Target, a PAS domain-containing protein from an Anaerolineae bacterium (possibly one domain of it): MTHKADLLTSFFDNADAVMYMKDGQGHFIMVNRRAAELAGLSQEELVGKTSYDLVPKDEADRVSAVDQKVRETRAPLNFKDKLTLPSGEVTLLDHKFPVSIDGYPNAIGGIAIVISE

Starting binder, an antibody Fv with heavy and light variable domains: VH: EVQLQESGPSLVKPSQTLSLTCSVTGDTEKVQLLSWIRKFPGNKLEYMGYILYSGVTLYHPSLKSRISITRDTSKNQYYLQLNSVTTEDTATYYCASGALKVWGAGTTVTVSS VL: DIVLTQSPATLSVTPGDSVSLSCRASQSVDYFLHWYQQKSHESPRLLIKYASTLLSGIPSRFSGSGSGTDFTLSINSVETEDFGMYFCQQSDKAPATFGGGTKLEIK

Predicted structure:
Amino acid sequence: MTHKADLLTSFFDNADAVMYMKDGQGHFIMVNRRAAELAGLSQEELVGKTSYDLVPKDEADRVSAVDQKVRETRAPLNFKDKLTLPSGEVTLLDHKFPVSIDGYPNAIGGIAIVISE
Amino acid sequence: EVQLQESGPSLVKPSQTLSLTCSVTGDTEKVQLLSWIRKFPGNKLEYMGYILYSGVTLYHPSLKSRISITRDTSKNQYYLQLNSVTTEDTATYYCASGALKVWGAGTTVTVSS
Amino acid sequence: DIVLTQSPATLSVTPGDSVSLSCRASQSVDYFLHWYQQKSHESPRLLIKYASTLLSGIPSRFSGSGSGTDFTLSINSVETEDFGMYFCQQSDKAPATFGGGTKLEIK
């Protein structure tokens, strides 16, 4: 168990893709190092934040609407978006999907590829 | 682009509150995190804290009891308040954005009686 | 707080020399380490972000390497415009901290 957890953590934090999980209210509950890099915050600082802390309201509203679509349909989707992050503008191809985790109803996960920055 | 400019008093007496303004021009909507940094005599830099677009702040623990970072988005201005200053607060103060990519010109504040 | 120790404190060189500046962290900061240049009477300028990524507009003679606790800024063939102060800064653990700087000066 400890060894498997170490392997998964290493995979998560060394991936060149942005990876995250959000609770049902849009708070980041888990983020990898690449996500922190794009957000311009440490992983520690990013946990508990929402899109409204990181991007302008119109962008955060769009992200939240897509997240809500995933929750309502209970199906994954791909979403391409341009975001104005604290570290700068990025274009992401984000694959969002529902996640079933004890203690986090309506959680979603995401894996995103940076297309341009 | 984004441009930043600090303004405020150059001389403050001990025990007073230091108040500085960072004015943002250009692509003001791109400022999602605004940081304050100071440089002491002797070339030592200290990251004082930041404010996110949401208003959420983070302060250096050594300053937490004395510092306040606020903003007025309608004026595109950000504010630093540092209470109960001493001569050790003498420094050049900078605001910066874009994960410290864009810096203001800096403003030098001397704390002296 | 994570302490960043830069060495040497002063580096005197002739234009054309190649140099390496060291930054050592008191604990791992992964690749969340950045390099700044500050010339007299100027604001700091970000040169390298995330250990090795050169910012647009910065000459290719600058490069960065390292991860964890040991980081290096390299300048191949120093030019007269490169003299000034160099600082490292970590953003892995709050609060963000800066190194004490290395002064690059003409011999």

PAS domains are small modules that often serve in sensing and in protein-protein contacts. Binder residues carry the prefix H: or L: for the heavy or light chain, and residues without a prefix belong to the target. Numbering runs sequentially along each chain, not by an antibody scheme. Structures and outcomes alike are computed, not measured: the judgments of binding rest on how predicted complexes score at their interfaces.

The modelled site combines several surfaces. Helical residues R33, A36 and E37 face the light chain, while E45, also helical, lies near both chains. K49 and L41 sit in loops beneath the second heavy-chain loop, with D53 close by. The strand residues T84, L85 and E89, together with the loop residues P56, P86 and S87, face the first and third heavy-chain loops. The site therefore offers greasy patches bordered by charge. In the starting model, H:K30 forms a salt bridge with E89, L:D30 forms one with R33, and H:Y50 hydrogen-bonds to E45.

## Mutant 1, H:L52N

This change replaces leucine with asparagine in the second heavy-chain loop. In the starting design, H:L52 rests against K49, a lysine whose long carbon chain can offer a nonpolar surface despite its charged end.

For H:L52N, the predicted outcome is a large loss of affinity, and the starting design remains the running best. The model gives no dependable placement for H:N52. A likely reason is that asparagine, shorter and polar, cannot replace leucine's greasy contact with the lysine chain.

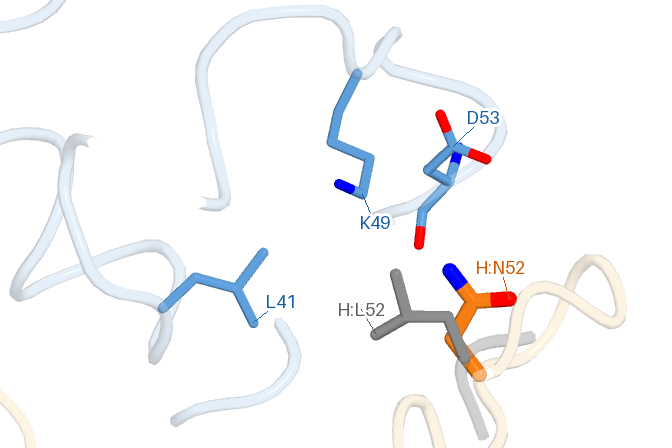
H:L52N near L41, K49 and D53, with the old side chain in gray, the new one in orange and the target's residues in blue. Here and below, any dashes link polar atoms that lie close in one sampled model; the text follows the consensus of the predictions, so the two can differ.

## Mutant 2, L:F32Y

The next change adds a single hydroxyl group to a phenylalanine in the first light-chain loop. L:F32 lies against R33 and A36, covering a small nonpolar residue and its charged neighbor.

So, the L:F32Y variant versus the running best: it is predicted to bind much weaker, and it is set aside. No reliable position emerges for L:Y32. The ring is retained, so the added polarity is the probable difficulty, perhaps because the hydroxyl is poorly accommodated beside A36.

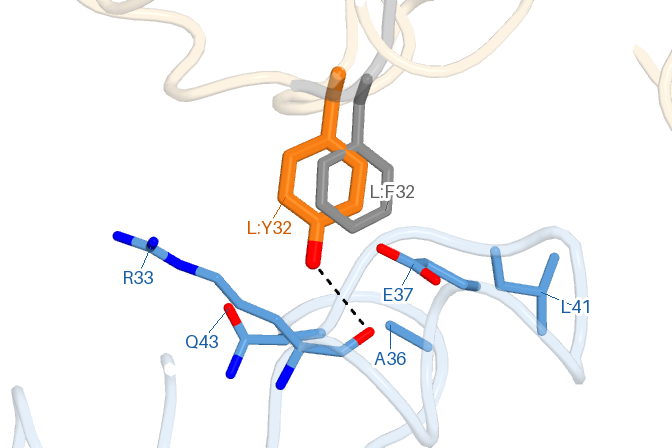
L:F32Y beside R33, A36, E37, L41 and Q43.

## Mutant 3, L:F32L

At the same position, leucine now replaces phenylalanine. The old side chain is again the ring against R33 and A36; the new one is nonpolar but not aromatic.

This binder is predicted to bind more weakly than the running best, which stays unchanged. L:L32 makes no lasting contact with the target in the model. Leucine keeps the greasy character but lacks the broad, flat face of the ring, which may be what covers R33 and A36.

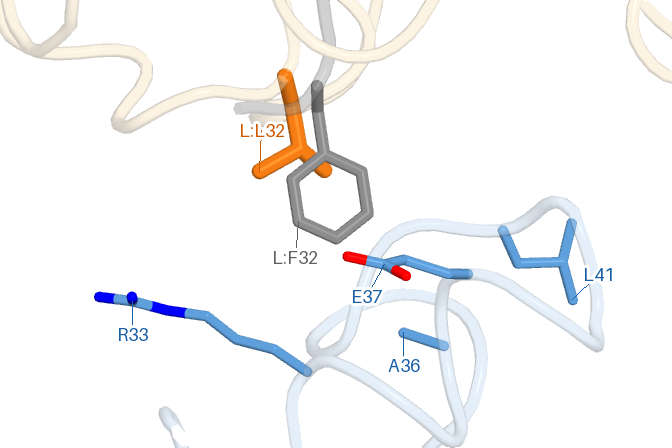
L:F32L beside R33, A36, E37 and L41.

## Mutant 4, H:G98K

This change puts lysine in place of glycine in the third heavy-chain loop. H:G98 has no side chain to offer and only grazes P86 and S87.

Predicted binding affinity following H:G98K turns out higher, and the mutant becomes the running best. H:K98 still makes only marginal contact with P86 and S87, so the contacts do not explain the gain.

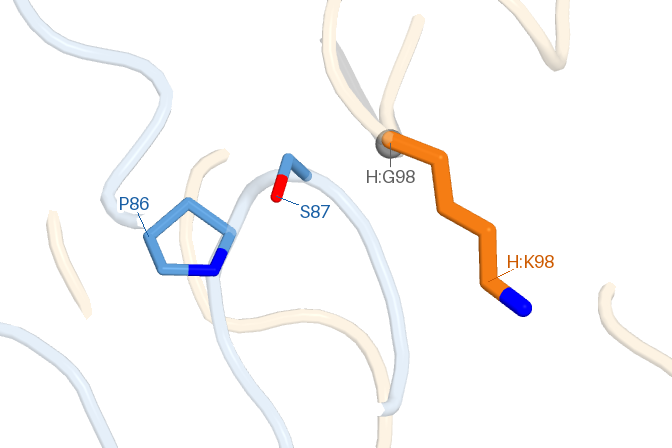
H:G98K near P86 and S87.

## Mutant 5, L:S91P

Here proline replaces serine in the third light-chain loop. L:S91 lies at the edge of the interface, with no more than a glancing contact to S42.

For L:S91P, the predicted outcome is a large loss of affinity, and the running best is kept. The model cannot place L:P91 with confidence. Since the serine contributes so little contact, the trouble may lie in the loop itself: proline restricts the backbone, which could disturb the residues around it.

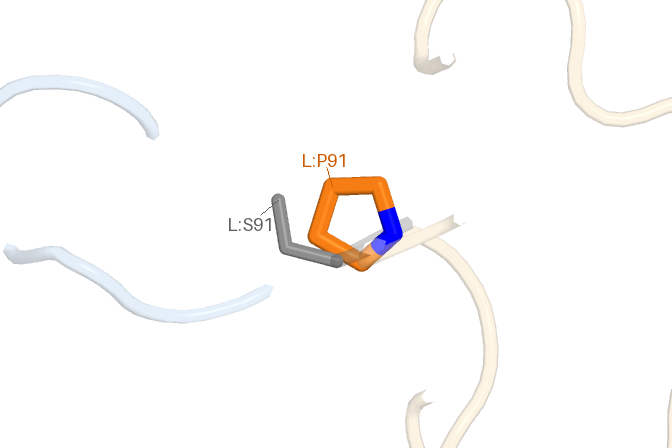
L:S91P, with no target residue close enough to be drawn.

## Mutant 6, H:L52Y

This change returns to the position above K49, exchanging leucine for the larger, aromatic tyrosine. The contact at stake is H:L52 against the lysine's side chain.

So, the H:L52Y variant versus the running best: it is predicted to bind much weaker, and it is not carried forward. H:Y52 finds no trustworthy position. Tyrosine is bulkier than leucine and carries a polar hydroxyl, and either property could make it a poor substitute here.

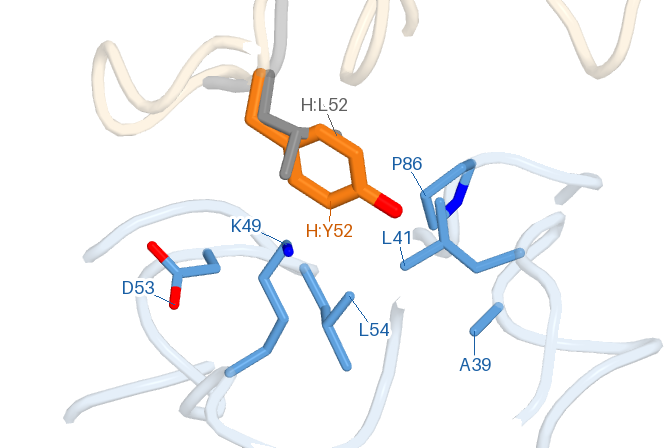
H:L52Y near A39, L41, K49, D53, L54 and P86.

## Mutant 7, H:L52H

Histidine is now tried at the same place, bringing a polar ring to the spot where H:L52 meets K49.

This binder is predicted to bind far more weakly than the running best, which does not change. Again the model leaves the new side chain without a credible placement. Asparagine, tyrosine and histidine differ in size and shape, but all are more polar than leucine, which suggests that nonpolar character matters at this position.

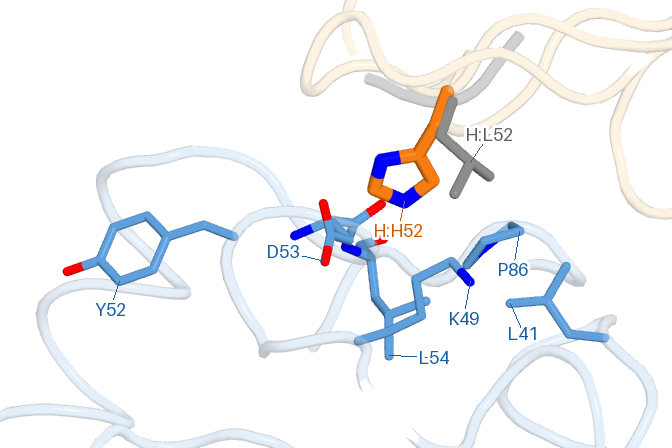
H:L52H near L41, K49, Y52, D53, L54 and P86.

## Mutant 8, H:Q32L

In the first heavy-chain loop, leucine replaces glutamine. In the running best, H:Q32 lies deep in contact with L54, V55, P56, T84, L85 and P86, a largely nonpolar pocket faced by a polar side chain.

Predicted binding affinity following H:Q32L turns out higher, and this mutant is the new running best. H:L32 touches the same six residues. What changes is the chemistry: leucine has no polar group to bury against these greasy neighbors, a plausible source of the gain.

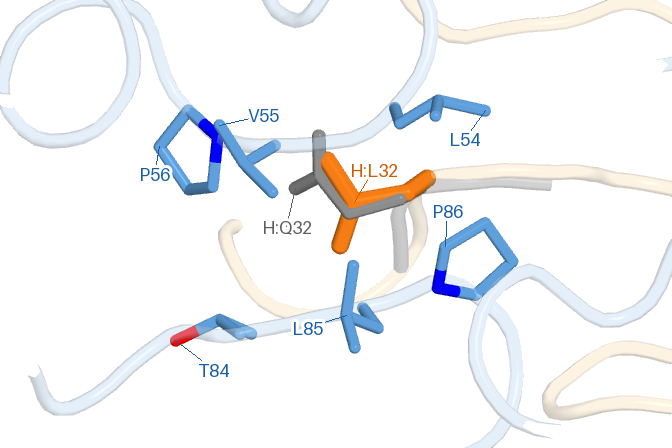
H:Q32L among L54, V55, P56, T84, L85 and P86.

## Mutant 9, L:Y31S

This change cuts a tyrosine in the first light-chain loop down to serine. L:Y31 lies against R33 and E37 and also hydrogen-bonds to E37.

For L:Y31S, the predicted outcome is a loss of affinity, so the running best stands. L:S31 gains a hydrogen bond to R33 but gives up the packing and the bond to E37. On the heavy chain, H:K30 also loses its packing against E89. The small serine may simply not replace all that the ring provided, though the shift at H:K30 keeps the cause uncertain.

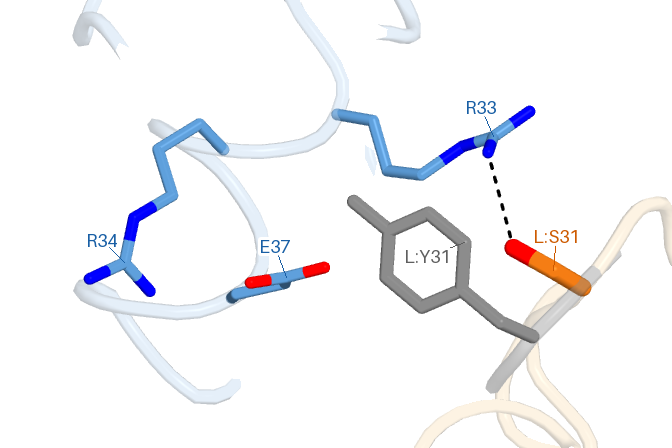
L:Y31S near R33, R34 and E37.

## Mutant 10, H:L58N

Asparagine replaces leucine at the far end of the second heavy-chain loop region, where H:L58 lies against E45.

So, the H:L58N variant versus the running best: the two are predicted to bind about the same, and the running best is retained. H:N58 makes only slight contact with E45. Packing a greasy side chain against a charged one may contribute little here, so its loss costs little.

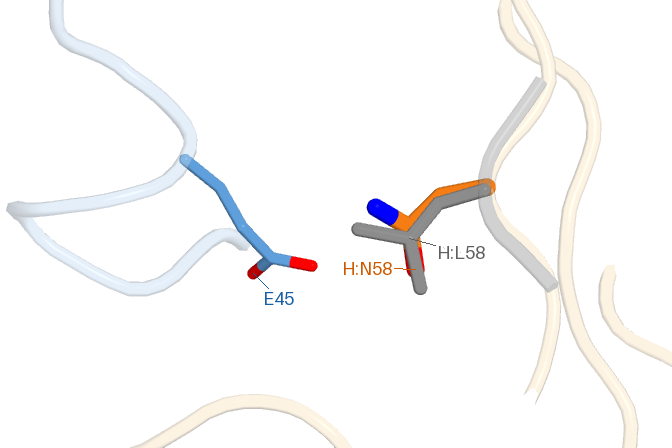
H:L58N near E45.

## Mutant 11, H:L32I

The pocket residue H:L32, which touches L54, V55, P56, T84, L85 and P86, becomes isoleucine. The two side chains have the same atoms, but isoleucine branches closer to the backbone.

This binder is predicted to bind more strongly than the running best and takes its place. H:I32 keeps every contact except the one with V55. With greasiness nearly equal, the difference may be one of shape, although the contacts alone do not show why isoleucine is better.

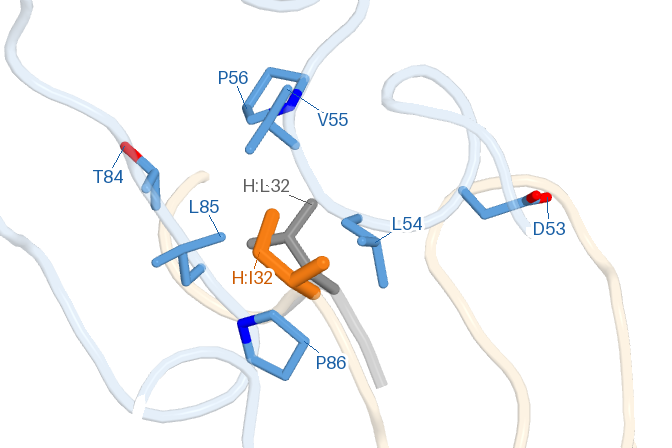
H:L32I among D53, L54, V55, P56, T84, L85 and P86.

## Mutant 12, H:L52R with L:F32E and L:A94N

Three changes come together. H:L52, against K49, becomes arginine; L:F32, against R33 and A36, becomes glutamate; and L:A94, which lies against E45 from the third light-chain loop, becomes asparagine.

Predicted binding affinity following this triple change turns out much lower, and the running best is kept. None of the three new side chains has a dependable position. Arginine would bring positive charge toward K49, a likely source of repulsion, but the share of each change in the loss cannot be separated.

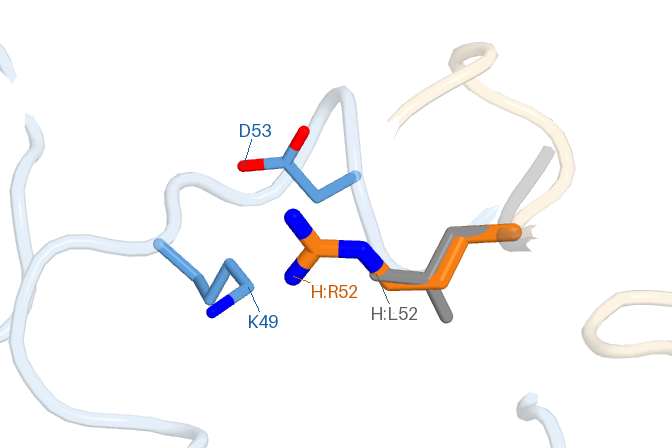
H:L52R, from the triple mutant, near K49 and D53.

## Mutant 13, H:Y53H with L:Y31G and L:D92L

Another three changes are made at once. H:Y53, which rests on P56, becomes histidine. L:Y31, which packs against R33 and hydrogen-bonds to E37, becomes glycine. L:D92, which only grazes S42, becomes leucine.

For this combination, the predicted outcome is a gain of affinity, and it becomes the running best. H:H53 stays against P56 and adds hydrogen bonds to the backbone of Y52 and V55. L:G31 has no lasting target contact, and L:L92 still only skims S42. Elsewhere, H:K101 gains a hydrogen bond to the backbone of S87, and L:F32 now also packs against E37. These new contacts may outweigh what is lost with L:Y31, but no single change can be credited.

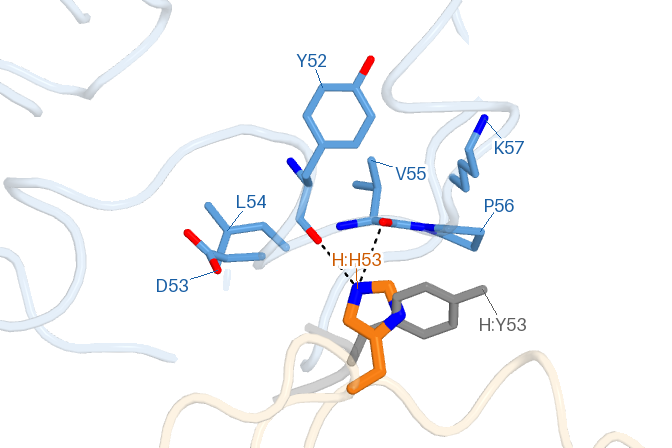
H:Y53H, from the triple mutant, near Y52, D53, L54, V55, P56 and K57.

## Mutant 14, H:K98Q

In the third heavy-chain loop, the lysine introduced earlier becomes glutamine, which is polar but uncharged. H:K98 only skims P86 and S87.

So, the H:K98Q variant versus the running best: they are predicted to bind about equally, and the running best is unchanged. H:Q98 keeps the same marginal contacts. A positive charge therefore does not appear essential at this position.

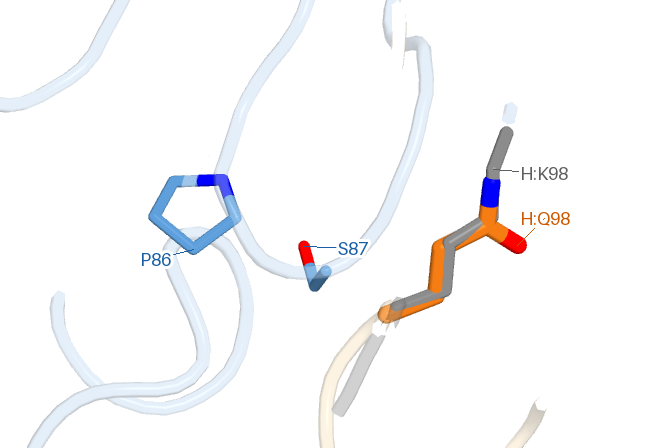
H:K98Q near P86 and S87.

## Mutant 15, H:I32Q with H:S54K and L:K93L

This mutant restores glutamine at H:32, where isoleucine fills the pocket formed by L54, V55, P56, T84, L85 and P86. It also turns H:S54, which packs against and hydrogen-bonds to D53, into lysine, and L:K93, which lightly touches E44, into leucine.

This binder is predicted to bind far more weakly than the running best, which remains in place. The model finds no convincing position for any of the new side chains. Returning a polar group to the greasy pocket is a plausible contributor, but the three effects cannot be told apart.

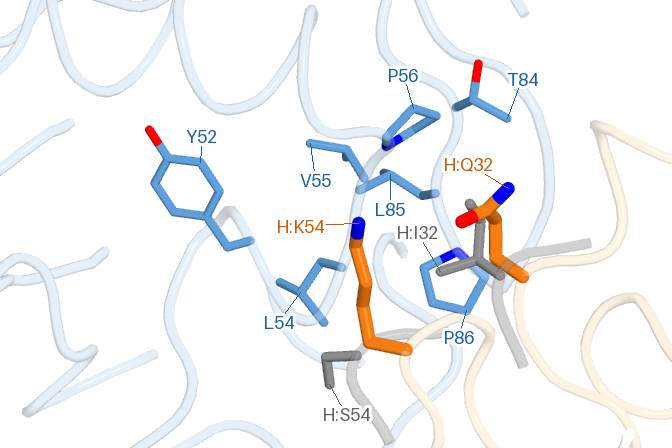
H:I32Q and H:S54K near Y52, L54, V55, P56, T84, L85 and P86.

## Mutant 16, H:K30L with H:Y50H and L:L92N

H:K30, which packs against T84 and E89 and forms a salt bridge with E89, becomes leucine. H:Y50, which packs against L41 and E45 and hydrogen-bonds to E45, becomes histidine. L:L92, at the edge near S42, becomes asparagine.

Predicted binding affinity following these changes turns out lower, and the running best is not replaced. H:L30 still packs against E89 but cannot form a salt bridge. H:H50 keeps the hydrogen bond to E45 without the packing, and L:N92 still barely reaches S42. Contacts also disappear elsewhere: H:L33 with L41, H:K101 with S87, and L:A94 with E45. The lost charge pairing may matter, but the combined change leaves its share unknown.

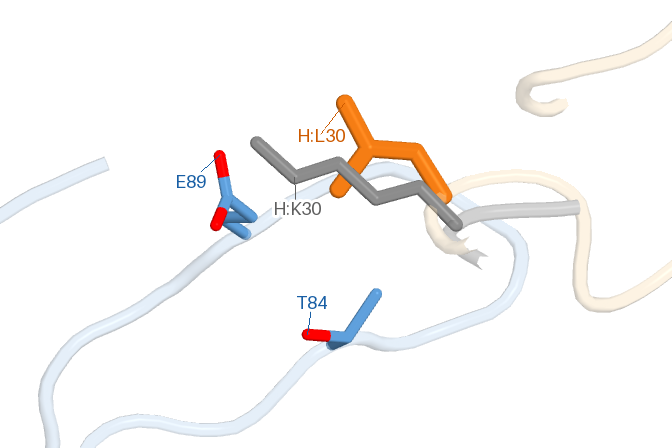
H:K30L, from the triple mutant, near T84 and E89.

## The best design

The overall best is mutant 13, which differs from the start by H:Q32I, H:Y53H, H:G98K, L:Y31G and L:D92L. It is predicted to bind far more strongly than the starting design; whether it binds in reality is unknown.

Best design, heavy and light variable domains: VH: EVQLQESGPSLVKPSQTLSLTCSVTGDTEKVILLSWIRKFPGNKLEYMGYILHSGVTLYHPSLKSRISITRDTSKNQYYLQLNSVTTEDTATYYCASKALKVWGAGTTVTVSS VL: DIVLTQSPATLSVTPGDSVSLSCRASQSVDGFLHWYQQKSHESPRLLIKYASTLLSGIPSRFSGSGSGTDFTLSINSVETEDFGMYFCQQSLKAPATFGGGTKLEIK

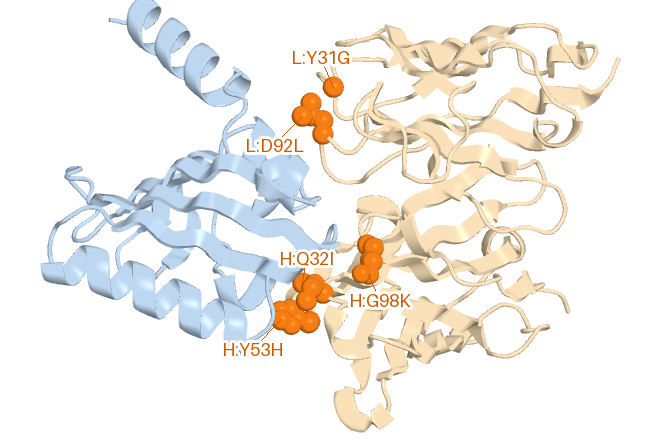
The whole final complex, with the target in pale blue, the binder in pale orange and the side chains that differ from the start as orange spheres.

## What this target wants from a binder

The predictions favor a greasy, branched side chain at H:32, facing the pocket between L54 and P86: leucine improves on glutamine, and isoleucine on leucine. At H:52, above K49, they favor leucine. Asparagine, tyrosine and histidine each cost much affinity in the models, and arginine appears in a combination that does the same.

On the light chain, the predictions favor phenylalanine at L:32, against R33 and A36. A hydroxyl on the ring or its replacement by leucine is unfavorable, and glutamate occurs only in a failing combination. Proline at L:91 is best avoided.

Around these greasy contacts, complementary charge and hydrogen bonding look worth keeping: H:K30 with E89, L:D30 with R33, H:Y50 with E45 and H:S54 with D53. This advice is more tentative, since L:D30 is never changed and the others change only in combinations. Histidine at H:53 is promising for its bonds to the target backbone, but it too is tested only in company.

Other positions are more forgiving. H:58 accepts asparagine with little predicted effect, and H:98 accepts lysine or glutamine about equally. At L:31, serine alone is unfavorable, yet glycine is tolerated within the best design, so that position depends on its surroundings or on the changes made with it.